The target is a DUF4440 domain-containing protein from Bacteroidota, and the sequence used here may cover just one domain of it.

Target sequence: MKKLFVLSILFLFIFSSCRMQDQENQMEIWKNEVMRTEFDFAEMARTEGIAKAFEAFAANDAVLSRNNALVIGKEGIRNFYEKRDLTNVSLEWKPDFIQIAASGDLAYTYGKYTYAAIDSAGISTSSNGIFHTVWKRQVDGSWKYVWD

The site lies mostly on the target's strands, which offer a mix of aromatic, aliphatic and polar side chains, with a few loop residues alongside. Facing it is a 64-residue minibinder with three helices.

Starting binder: MSPLTPEEERLARAVRRVARQQGQAEQADEQAEKVIEAIRRAGSSSPEDYREAVQEFAQGLDFR

Modelled complex:
Amino acid sequence: MKKLFVLSILFLFIFSSCRMQDQENQMEIWKNEVMRTEFDFAEMARTEGIAKAFEAFAANDAVLSRNNALVIGKEGIRNFYEKRDLTNVSLEWKPDFIQIAASGDLAYTYGKYTYAAIDSAGISTSSNGIFHTVWKRQVDGSWKYVWD
Amino acid sequence: MSPLTPEEERLARAVRRVARQQGQAEQADEQAEKVIEAIRRAGSSSPEDYREAVQEFAQGLDFR
């Protein structure tokens, strides 16, 4: 009885290992998709502007939480950034952590960002911080953030 | 915010731990709340998929 039970557990473990390898391969594909999405997002923010990037990568119902304010939806996010002077602001980031749900439709990233600005008096500032972003796969297969 | 499920509590603890590890202890509670709200808003196709995703995110952070 015990020897048969142990053999059955070992056999299930072998099958679980094979299935886990397939999941790990699929997970790596999805992590690369999200990593590419984060890169494209950060590149657009750098080359085309923060306002354009944060609107472009937002889900239709995305929410930004900024200084006790909730900014809802792509148009709300665009309007939020268009009201700000971002002419001499740079924002750069890279994820340190990427996790995809087994369903393949939800992801979570976090990492460090670098913010740099020059005010109207020519005084430069810089700071670092941490971002946490939740991503949802869209019907067209792309990733959009639902919260940032 | 609504009371956390056990899975959400585990994720919130993992987020707070990461925040403290990164020198942002004062922001740890806020960061955890934001992550939970984000995942709740994103949702999932079923309650089971949502619960599994939250568990997976927490486990991923625990190995950091």
């Amino acid at each position: 009885m015990k020897k048969l039970f142990v053999l059955s557990i070992l056999f299930l473990f072998i099958f679980s290992s094979c299935r886990m390898q397939d999941q790990e391969n699929q997970m790596e594909i999805w992590k690369n998709e999200v990593m590419r999405t984060e890169f494209d997002f950060a590149e657009m923010a750098r080359t085309e502007g923060i306002a354009k990037a944060f609107e472009a990568f937002a889900a239709n119902d995305a929410v930004l939480s900024r200084n006790n304010a909730l900014v809802i939806g792509k148009e709300g996010i665009r309007n939020f950034y268009e009201k700000r002077d971002l002419t001499n602001v740079s924002l750069e980031w890279k994820p340190d952590f990427i996790q995809i749900a087994a369903s393949g439709d939800l992801a979570y990233t976090y990492g460090k960002y670098t913010y740099a600005a020059i005010d109207s008096a020519g005084i430069s500032t810089s700071s670092n911080g941490i971002f946490h972003t939740v991503w949802k796969r869209q019907v067209d297969g792309s990733w959009k953030y639902v919260w940032d | 915010m609504s009371p956390l499920t056990p899975e959400e509590e585990r994720l919130a603890r993992a987020v707070r731990r990461v925040a403290r590890q990164q020198g942002q202890a004062e922001q740890a509670d806020e960061q955890a709340e934001k992550v939970i709200e984000a995942i709740r808003r994103a949702g999932s196709s079923s309650p089971e998929d949502y619960r599994e995703a939250v568990q997976e995110f927490a486990q991923g952070l625990d190995f950091r």

All structures here, and all judgments of stronger, weaker or unchanged binding, are computed rather than measured.

## Variant 1: V18M

Is V18M a help, a hindrance or neither for binding? It is predicted to help.

Val18, on the binder's first helix, rests against the target's Tyr110, and the longer, more flexible methionine keeps that contact. Elsewhere, binder Gln22 gains a hydrogen bond to target Lys112, and binder Arg41 and Phe57 reach target Trp147 and Ile100, respectively. Binder Ile39 and Ala42 lose some packing. The benefit may therefore come from a small resettling of the interface. This variant becomes the running best.

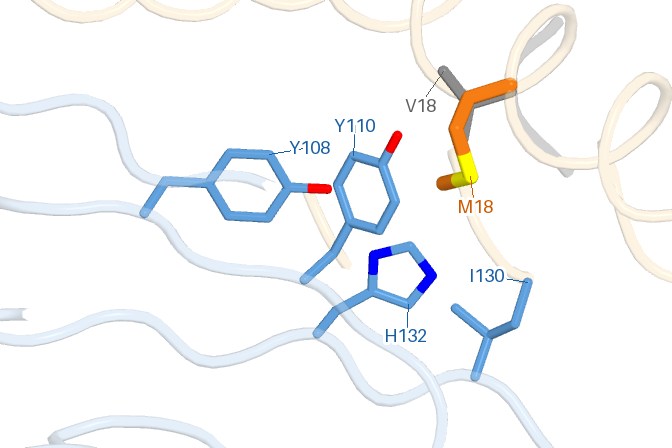
V18M near target Tyr108, Tyr110, Ile130 and His132, with the old side chain in gray, the new in orange and target residues in blue. Throughout, dashed lines are the polar contacts of just the one model drawn; the discussion ignores those that don't recur across predictions.

## Variant 2: K34R, E37Y, L61I

If we make K34R, E37Y and L61I, do we lose affinity? No, we are predicted to gain it.

On the binder's second helix, Arg34 stays against target Trp147, as lysine does, and adds a hydrogen bond to target Asn68. Binder position 37 also keeps touching that tryptophan, now with an aromatic side chain that plausibly suits it better than an acid. On the third helix, Ile61 retains leucine's contacts with target Phe97, Tyr108 and Tyr110. No single mutation can take the credit, and all three carry forward.

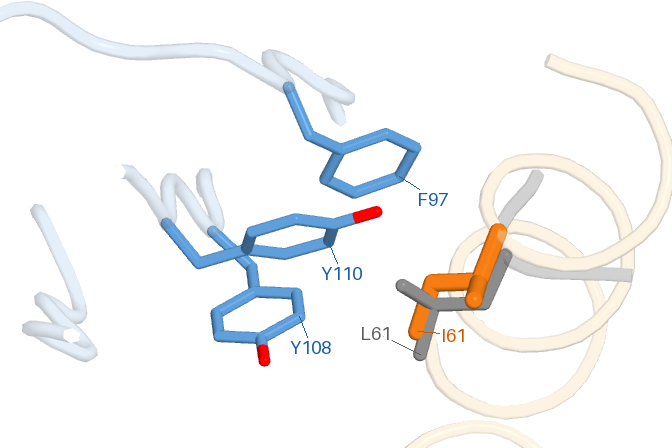
L61I beside target Phe97, Tyr108 and Tyr110.

## Variant 3: M18V

How would you summarise the consequence of M18V? Binding is predicted to be enhanced.

In the running best, binder Met18 touches target Tyr110 and Ile130, whereas valine reaches only the tyrosine. Binder Asp49 picks up target Ser103, but the hydrogen bonds to target Lys112 and Asn68 disappear. These contacts do not explain the gain. Since this mutation undoes the first, the preference at position 18 may depend on the rest of the binder. Val18 is kept, along with Arg34, Tyr37 and Ile61.

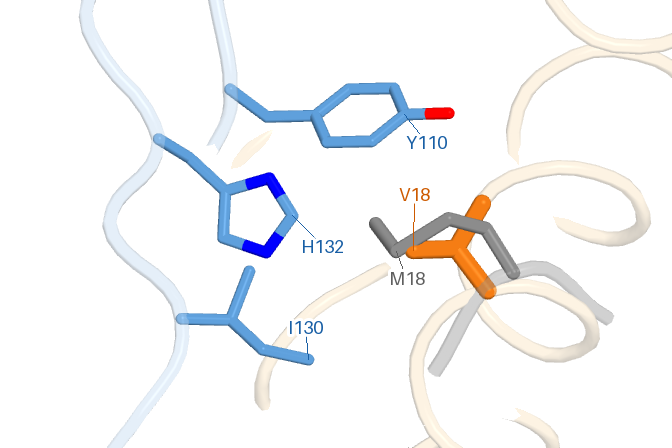
M18V with target Tyr110, Ile130 and His132.

## Variant 4: A19R, F57W, R64K

In your view, do A19R, F57W and R64K make the binder stick better? No, predicted binding is far worse.

Phe57, on the binder's third helix, nestles among target Gln99, Ile100, Leu106, Ala107 and Tyr108. Tryptophan loses Ile100 and Ala107, suggesting that its larger ring fits less well. At the binder's tail, Lys64 keeps a hydrogen bond to the backbone of target Asp96 but lacks arginine's bond to target Tyr110. Binder Arg19 only grazes the target, and binder Gln31 loses its hydrogen bond to target His132. The blame cannot be divided, and the running best stands.

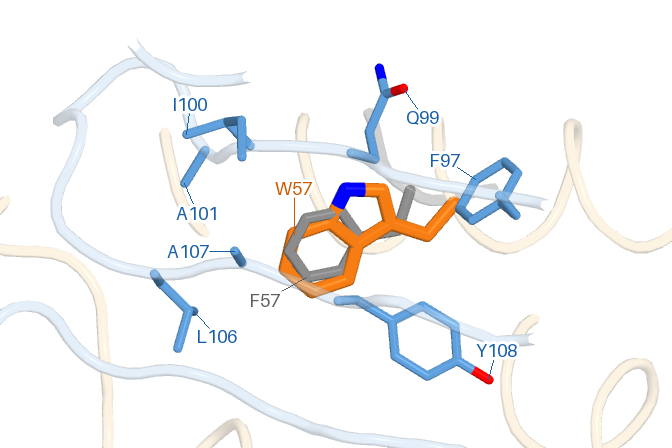
F57W among target Gln99, Ile100, Leu106, Ala107 and Tyr108.

## Variant 5: Q24L, R41E, I61F

Is this binder improved by Q24L, R41E and I61F? It appears not; modelled binding worsens greatly.

The binder adopts a different pose. Its loop residue Gln24 normally lies against target Ile130, while its Arg41 touches target Val63 and hydrogen bonds to the backbone of target Asp61. Neither replacement holds a lasting contact, and glutamate reverses arginine's charge and cannot donate such a bond. Binder Phe61 leaves target Phe97 and Tyr110 and merely brushes other residues, including target Asn67. Any of the three could prompt the move, and none is kept.

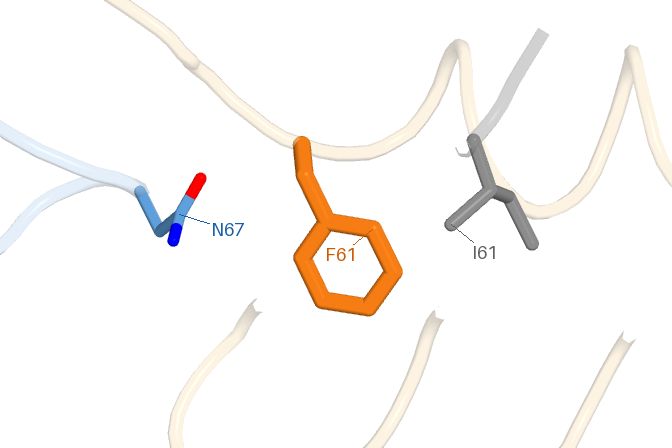
I61F near target Asn67, with the old binder laid onto the new pose.

## Variant 6: A38S, S45T, R64H

What is your verdict on A38S, S45T and R64H: help, hindrance or neither? They are predicted to be a large hindrance.

The binder cannot be placed reliably, so only the old contacts offer clues. Serine puts a polar hydroxyl where binder Ala38 meets target Trp147. Threonine adds a branch at binder Ser45, a loop residue whose backbone bonds to target Asp105. Histidine lacks the reach of binder Arg64 toward target Asp96 and Tyr110. Each might contribute, and all are dropped.

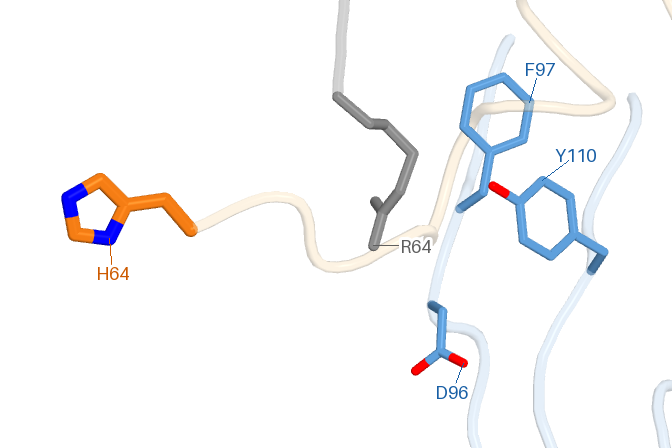
R64H near target Asp96, Phe97 and Tyr110, with the variant laid onto the earlier design's pose.

## Variant 7: E56L

Does E56L cost us affinity? Yes, predicted affinity falls steeply.

Glu56, on the binder's third helix, touches target Ala102 and hydrogen bonds to its backbone. A leucine side chain cannot make that bond, and no convincing bound arrangement emerges. Here the loss belongs to one mutation, and a reasonable inference is that this stretch of target backbone needs a polar partner. Glu56 stays.

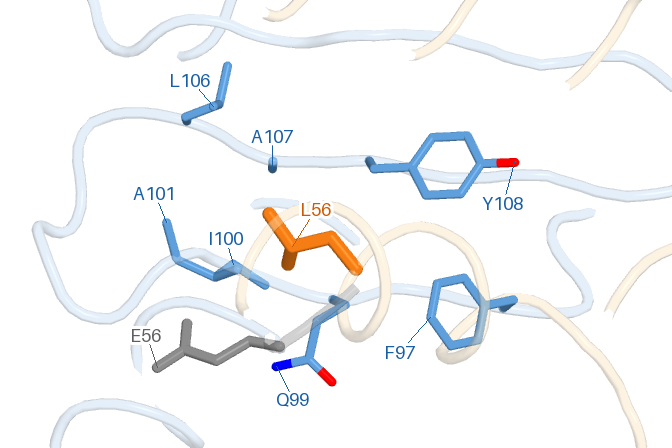
E56L overlaid on the earlier design's pose, near target Gln99, Ile100 and Ala101.

## Variant 8: A38L, A42M, F57V

What, in brief, do A38L, A42M and F57V do to binding? They are expected to reduce it greatly.

Two alanines on the binder's second helix lie close to the target: Ala38 against target Trp147, and Ala42 with its backbone bonded to target Lys136. Larger side chains may crowd that approach. Meanwhile, valine is probably too small to cover the patch beneath binder Phe57. With no dependable model of this complex, these remain guesses. The running best is unchanged.

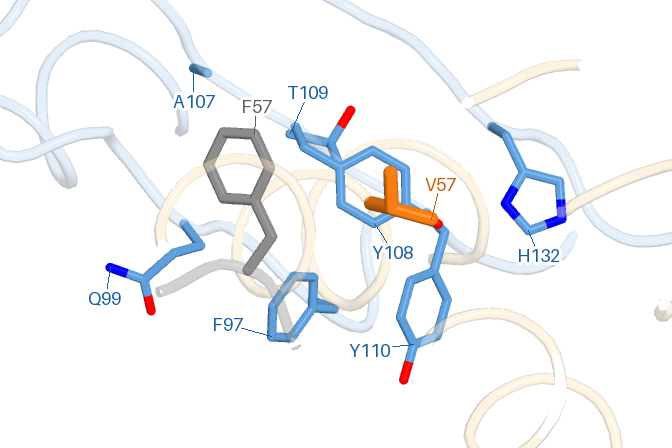
F57V overlaid on the earlier design's pose, near target Phe97, Gln99, Ala107 and Tyr108.

## Variant 9: L11F, R34I, Y37A

Would you expect a tighter grip from L11F, R34I and Y37A? The computed grip is much weaker.

Leu11, on the binder's first helix, has no regular contact with the target. In the running best, binder Arg34 hydrogen bonds to target Ser65, and binder Tyr37 leans on target Trp147. Isoleucine cannot supply the bond and alanine removes the ring, which may loosen the second helix's hold. The variant's position on the target is uncertain, and it is discarded.

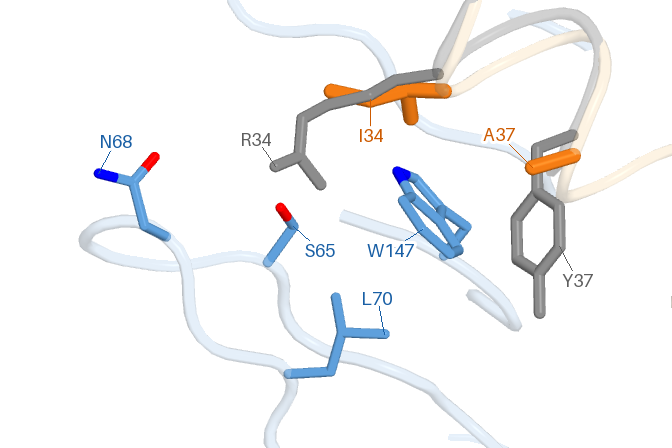
R34I and Y37A overlaid on the earlier design's pose, with target Ser65, Asn68, Leu70 and Trp147.

## Variant 10: A38W, A42V, D49W

Do A38W, A42V and D49W give a better binder? Apparently not; predicted binding drops sharply.

No trustworthy pose is found. Binder Ala38 and Ala42 again grow where they face target Trp147 and Lys136, so crowding is plausible. However, binder Asp49, which touches target Ser103 from the third helix, also becomes a bulky tryptophan and could share the blame. None of these mutations carries forward.

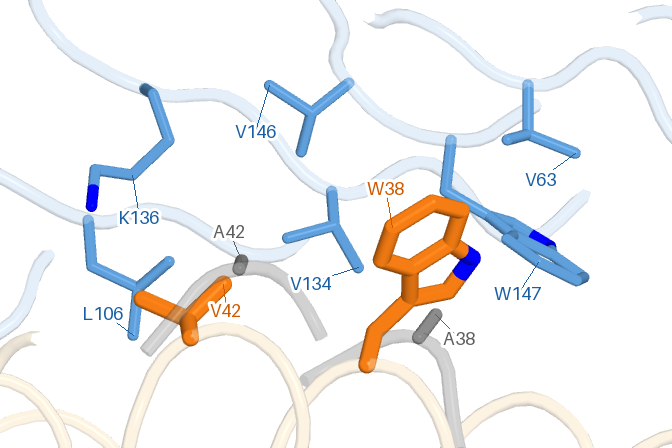
A38W and A42V overlaid on the earlier design's pose, near target Val134, Lys136, Val146 and Trp147.

## Variant 11: R64E

Would you call R64E a help, a hindrance or neither? Neither, really: predicted binding is about the same.

The binder's last residue gives up its hydrogen bonds to target Tyr110 and the backbone of target Asp96, retaining only its packing against target Phe97. Bonds made by a mobile chain end may be worth little, since water competes for them. With no clear gain, the running best keeps Arg64.

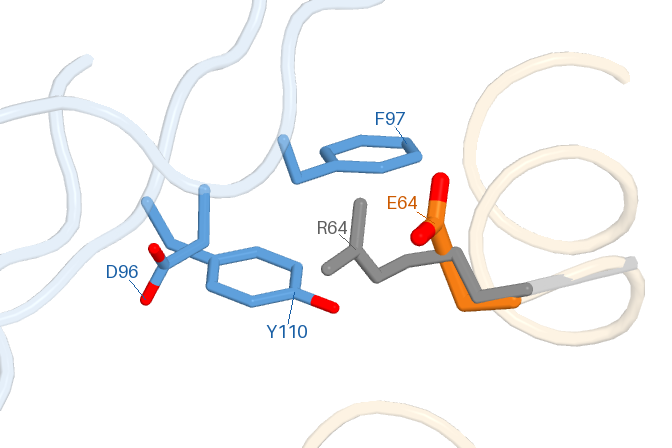
R64E beside target Asp96, Phe97 and Tyr110.

## Variant 12: Q22F, R34W, R64E

If we combine Q22F, R34W and R64E, does affinity suffer? No, computed affinity rises.

On the binder's first helix, Gln22 touches target Lys112 and Ile130. Phenylalanine keeps both and extends to target Asp96 and Tyr110. Binder position 34 trades a hydrogen bond to target Ser65 for tryptophan packing against target Leu70 and Trp147, and binder Ala38 gains target Val134. Binder Glu64 again touches only target Phe97.

Because R64E alone changes little, the gain probably comes from one or both new rings burying nonpolar surface. All three mutations enter the running best.

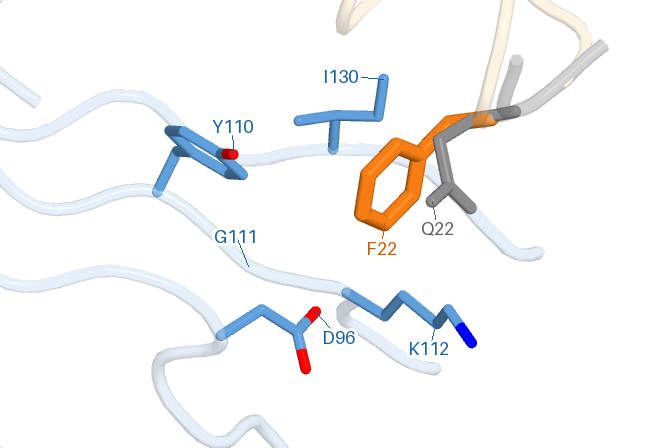
Q22F with target Asp96, Tyr110, Gly111, Lys112 and Ile130.

## Variant 13: V18A, R41Q, F57Y

How would you sum up V18A, R41Q and F57Y? They give greatly reduced binding in the prediction.

The modelled complex is too uncertain to show new contacts. Alanine offers less surface than binder Val18 to target Tyr110, and glutamine may not match binder Arg41's reach to the backbone of target Asp61. Tyrosine adds a hydroxyl that the snug surroundings of binder Phe57 may not accommodate. These effects cannot be separated, and the variant is set aside.

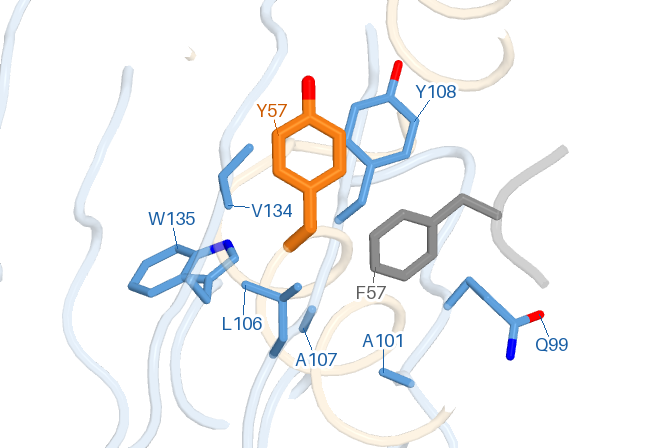
F57Y overlaid on the earlier design's pose, among target Gln99, Ala101, Leu106, Ala107 and Tyr108.

## Variant 14: F22L, A38S, E56R

Do you think F22L, A38S and E56R help the binder stick? No, they make modelled binding much worse.

Binder Leu22 holds only target Ile130, giving up the ring's contacts with target Asp96, Tyr110 and Lys112. Binder Ser38 keeps target Trp147 but loses target Val134. Binder Arg56 lies against target Met27, Gln99 and Ala101 without glutamate's hydrogen bond to the backbone. Both the thinner packing and the missing bond could matter. The running best remains variant 12.

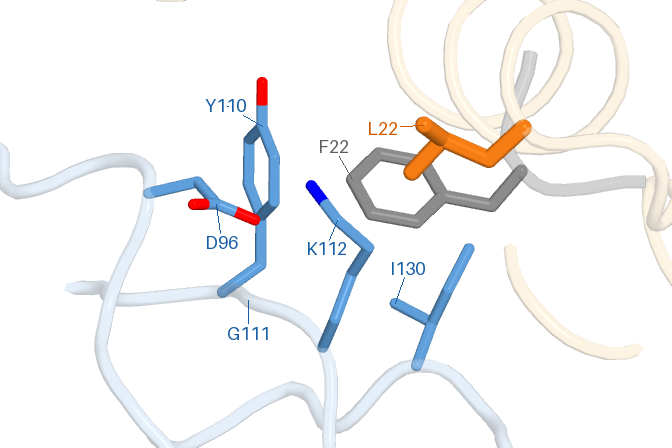
F22L with target Asp96, Tyr110, Lys112 and Ile130.

## Variant 15: E56N

Is the binder improved by E56N? It appears not; predicted binding hardly changes.

Binder Asn56 gives up glutamate's contacts with target Ala101 and Ala102 but hydrogen bonds to the backbone of target Ile100. Binder Glu52 takes over the bond to the backbone of target Ala102. Set beside the leucine result, this suggests that hydrogen bonding here matters more than a negative charge at position 56. The running best retains Glu56.

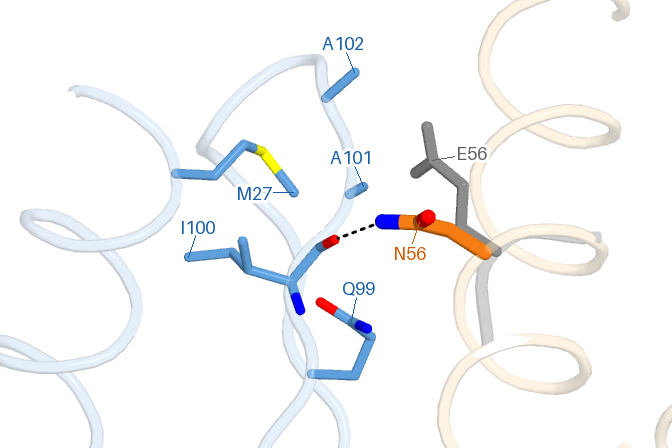
E56N near target Gln99, Ile100, Ala101 and Ala102.

## Variant 16: V35I, E56D, F57Y

Do V35I, E56D and F57Y help, hinder or do neither? They are predicted to hinder binding severely.

No reliable placement emerges. Isoleucine adds bulk where binder Val35 meets target Tyr108 and His132, and aspartate shortens binder Glu56's reach toward target Ala102, although the similarly short asparagine is tolerated. F57Y appears in a second poor variant, which makes it suspect without isolating it. These mutations are not kept.

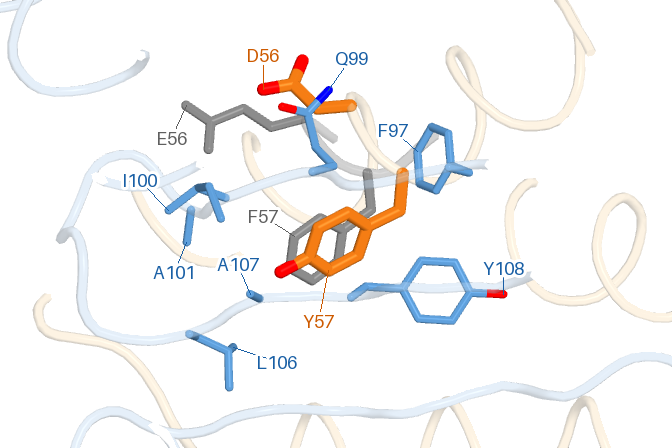
F57Y and E56D near target Gln99, Ile100, Ala101, Leu106, Ala107 and Tyr108.

## What this target wants

The overall best is variant 12, which is predicted to bind far better than the starting design. It differs from the start by Q22F, K34W, E37Y, L61I and R64E.

Final binder: MSPLTPEEERLARAVRRVARQFGQAEQADEQAEWVIYAIRRAGSSSPEDYREAVQEFAQGIDFE

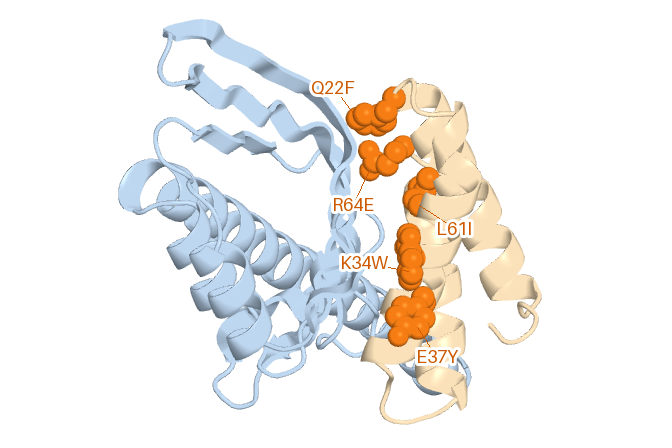
The final complex, with the target in pale blue, the binder in pale orange and side chains that differ from the start as orange spheres.

The predictions favor broad nonpolar packing across the target's strands. On the binder's first helix, Val18 and the aromatic Phe22 share target Tyr110. On the second, Trp34, Tyr37 and the small Ala38 gather around target Trp147, while Val35 meets target Tyr108 and His132. On the third, Phe57 covers the patch around target Leu106 and Tyr108, and Ile61 meets target Phe97.

The favored design also keeps hydrogen bonds from binder Gln31 to target His132, from binder Arg41 to the backbone of target Asp61, and from the backbone of binder Ala42 to target Lys136. Binder position 56 does best with glutamate or asparagine bonding to the target's backbone, while position 64 accepts either charge.

The predictions argue most directly against leucine at binder position 56. They also discourage enlarging the binder's Ala38 or Ala42, replacing its Phe57 or Arg41, and removing its rings at 22 and 37, though these cautions rest on variants with several mutations at once.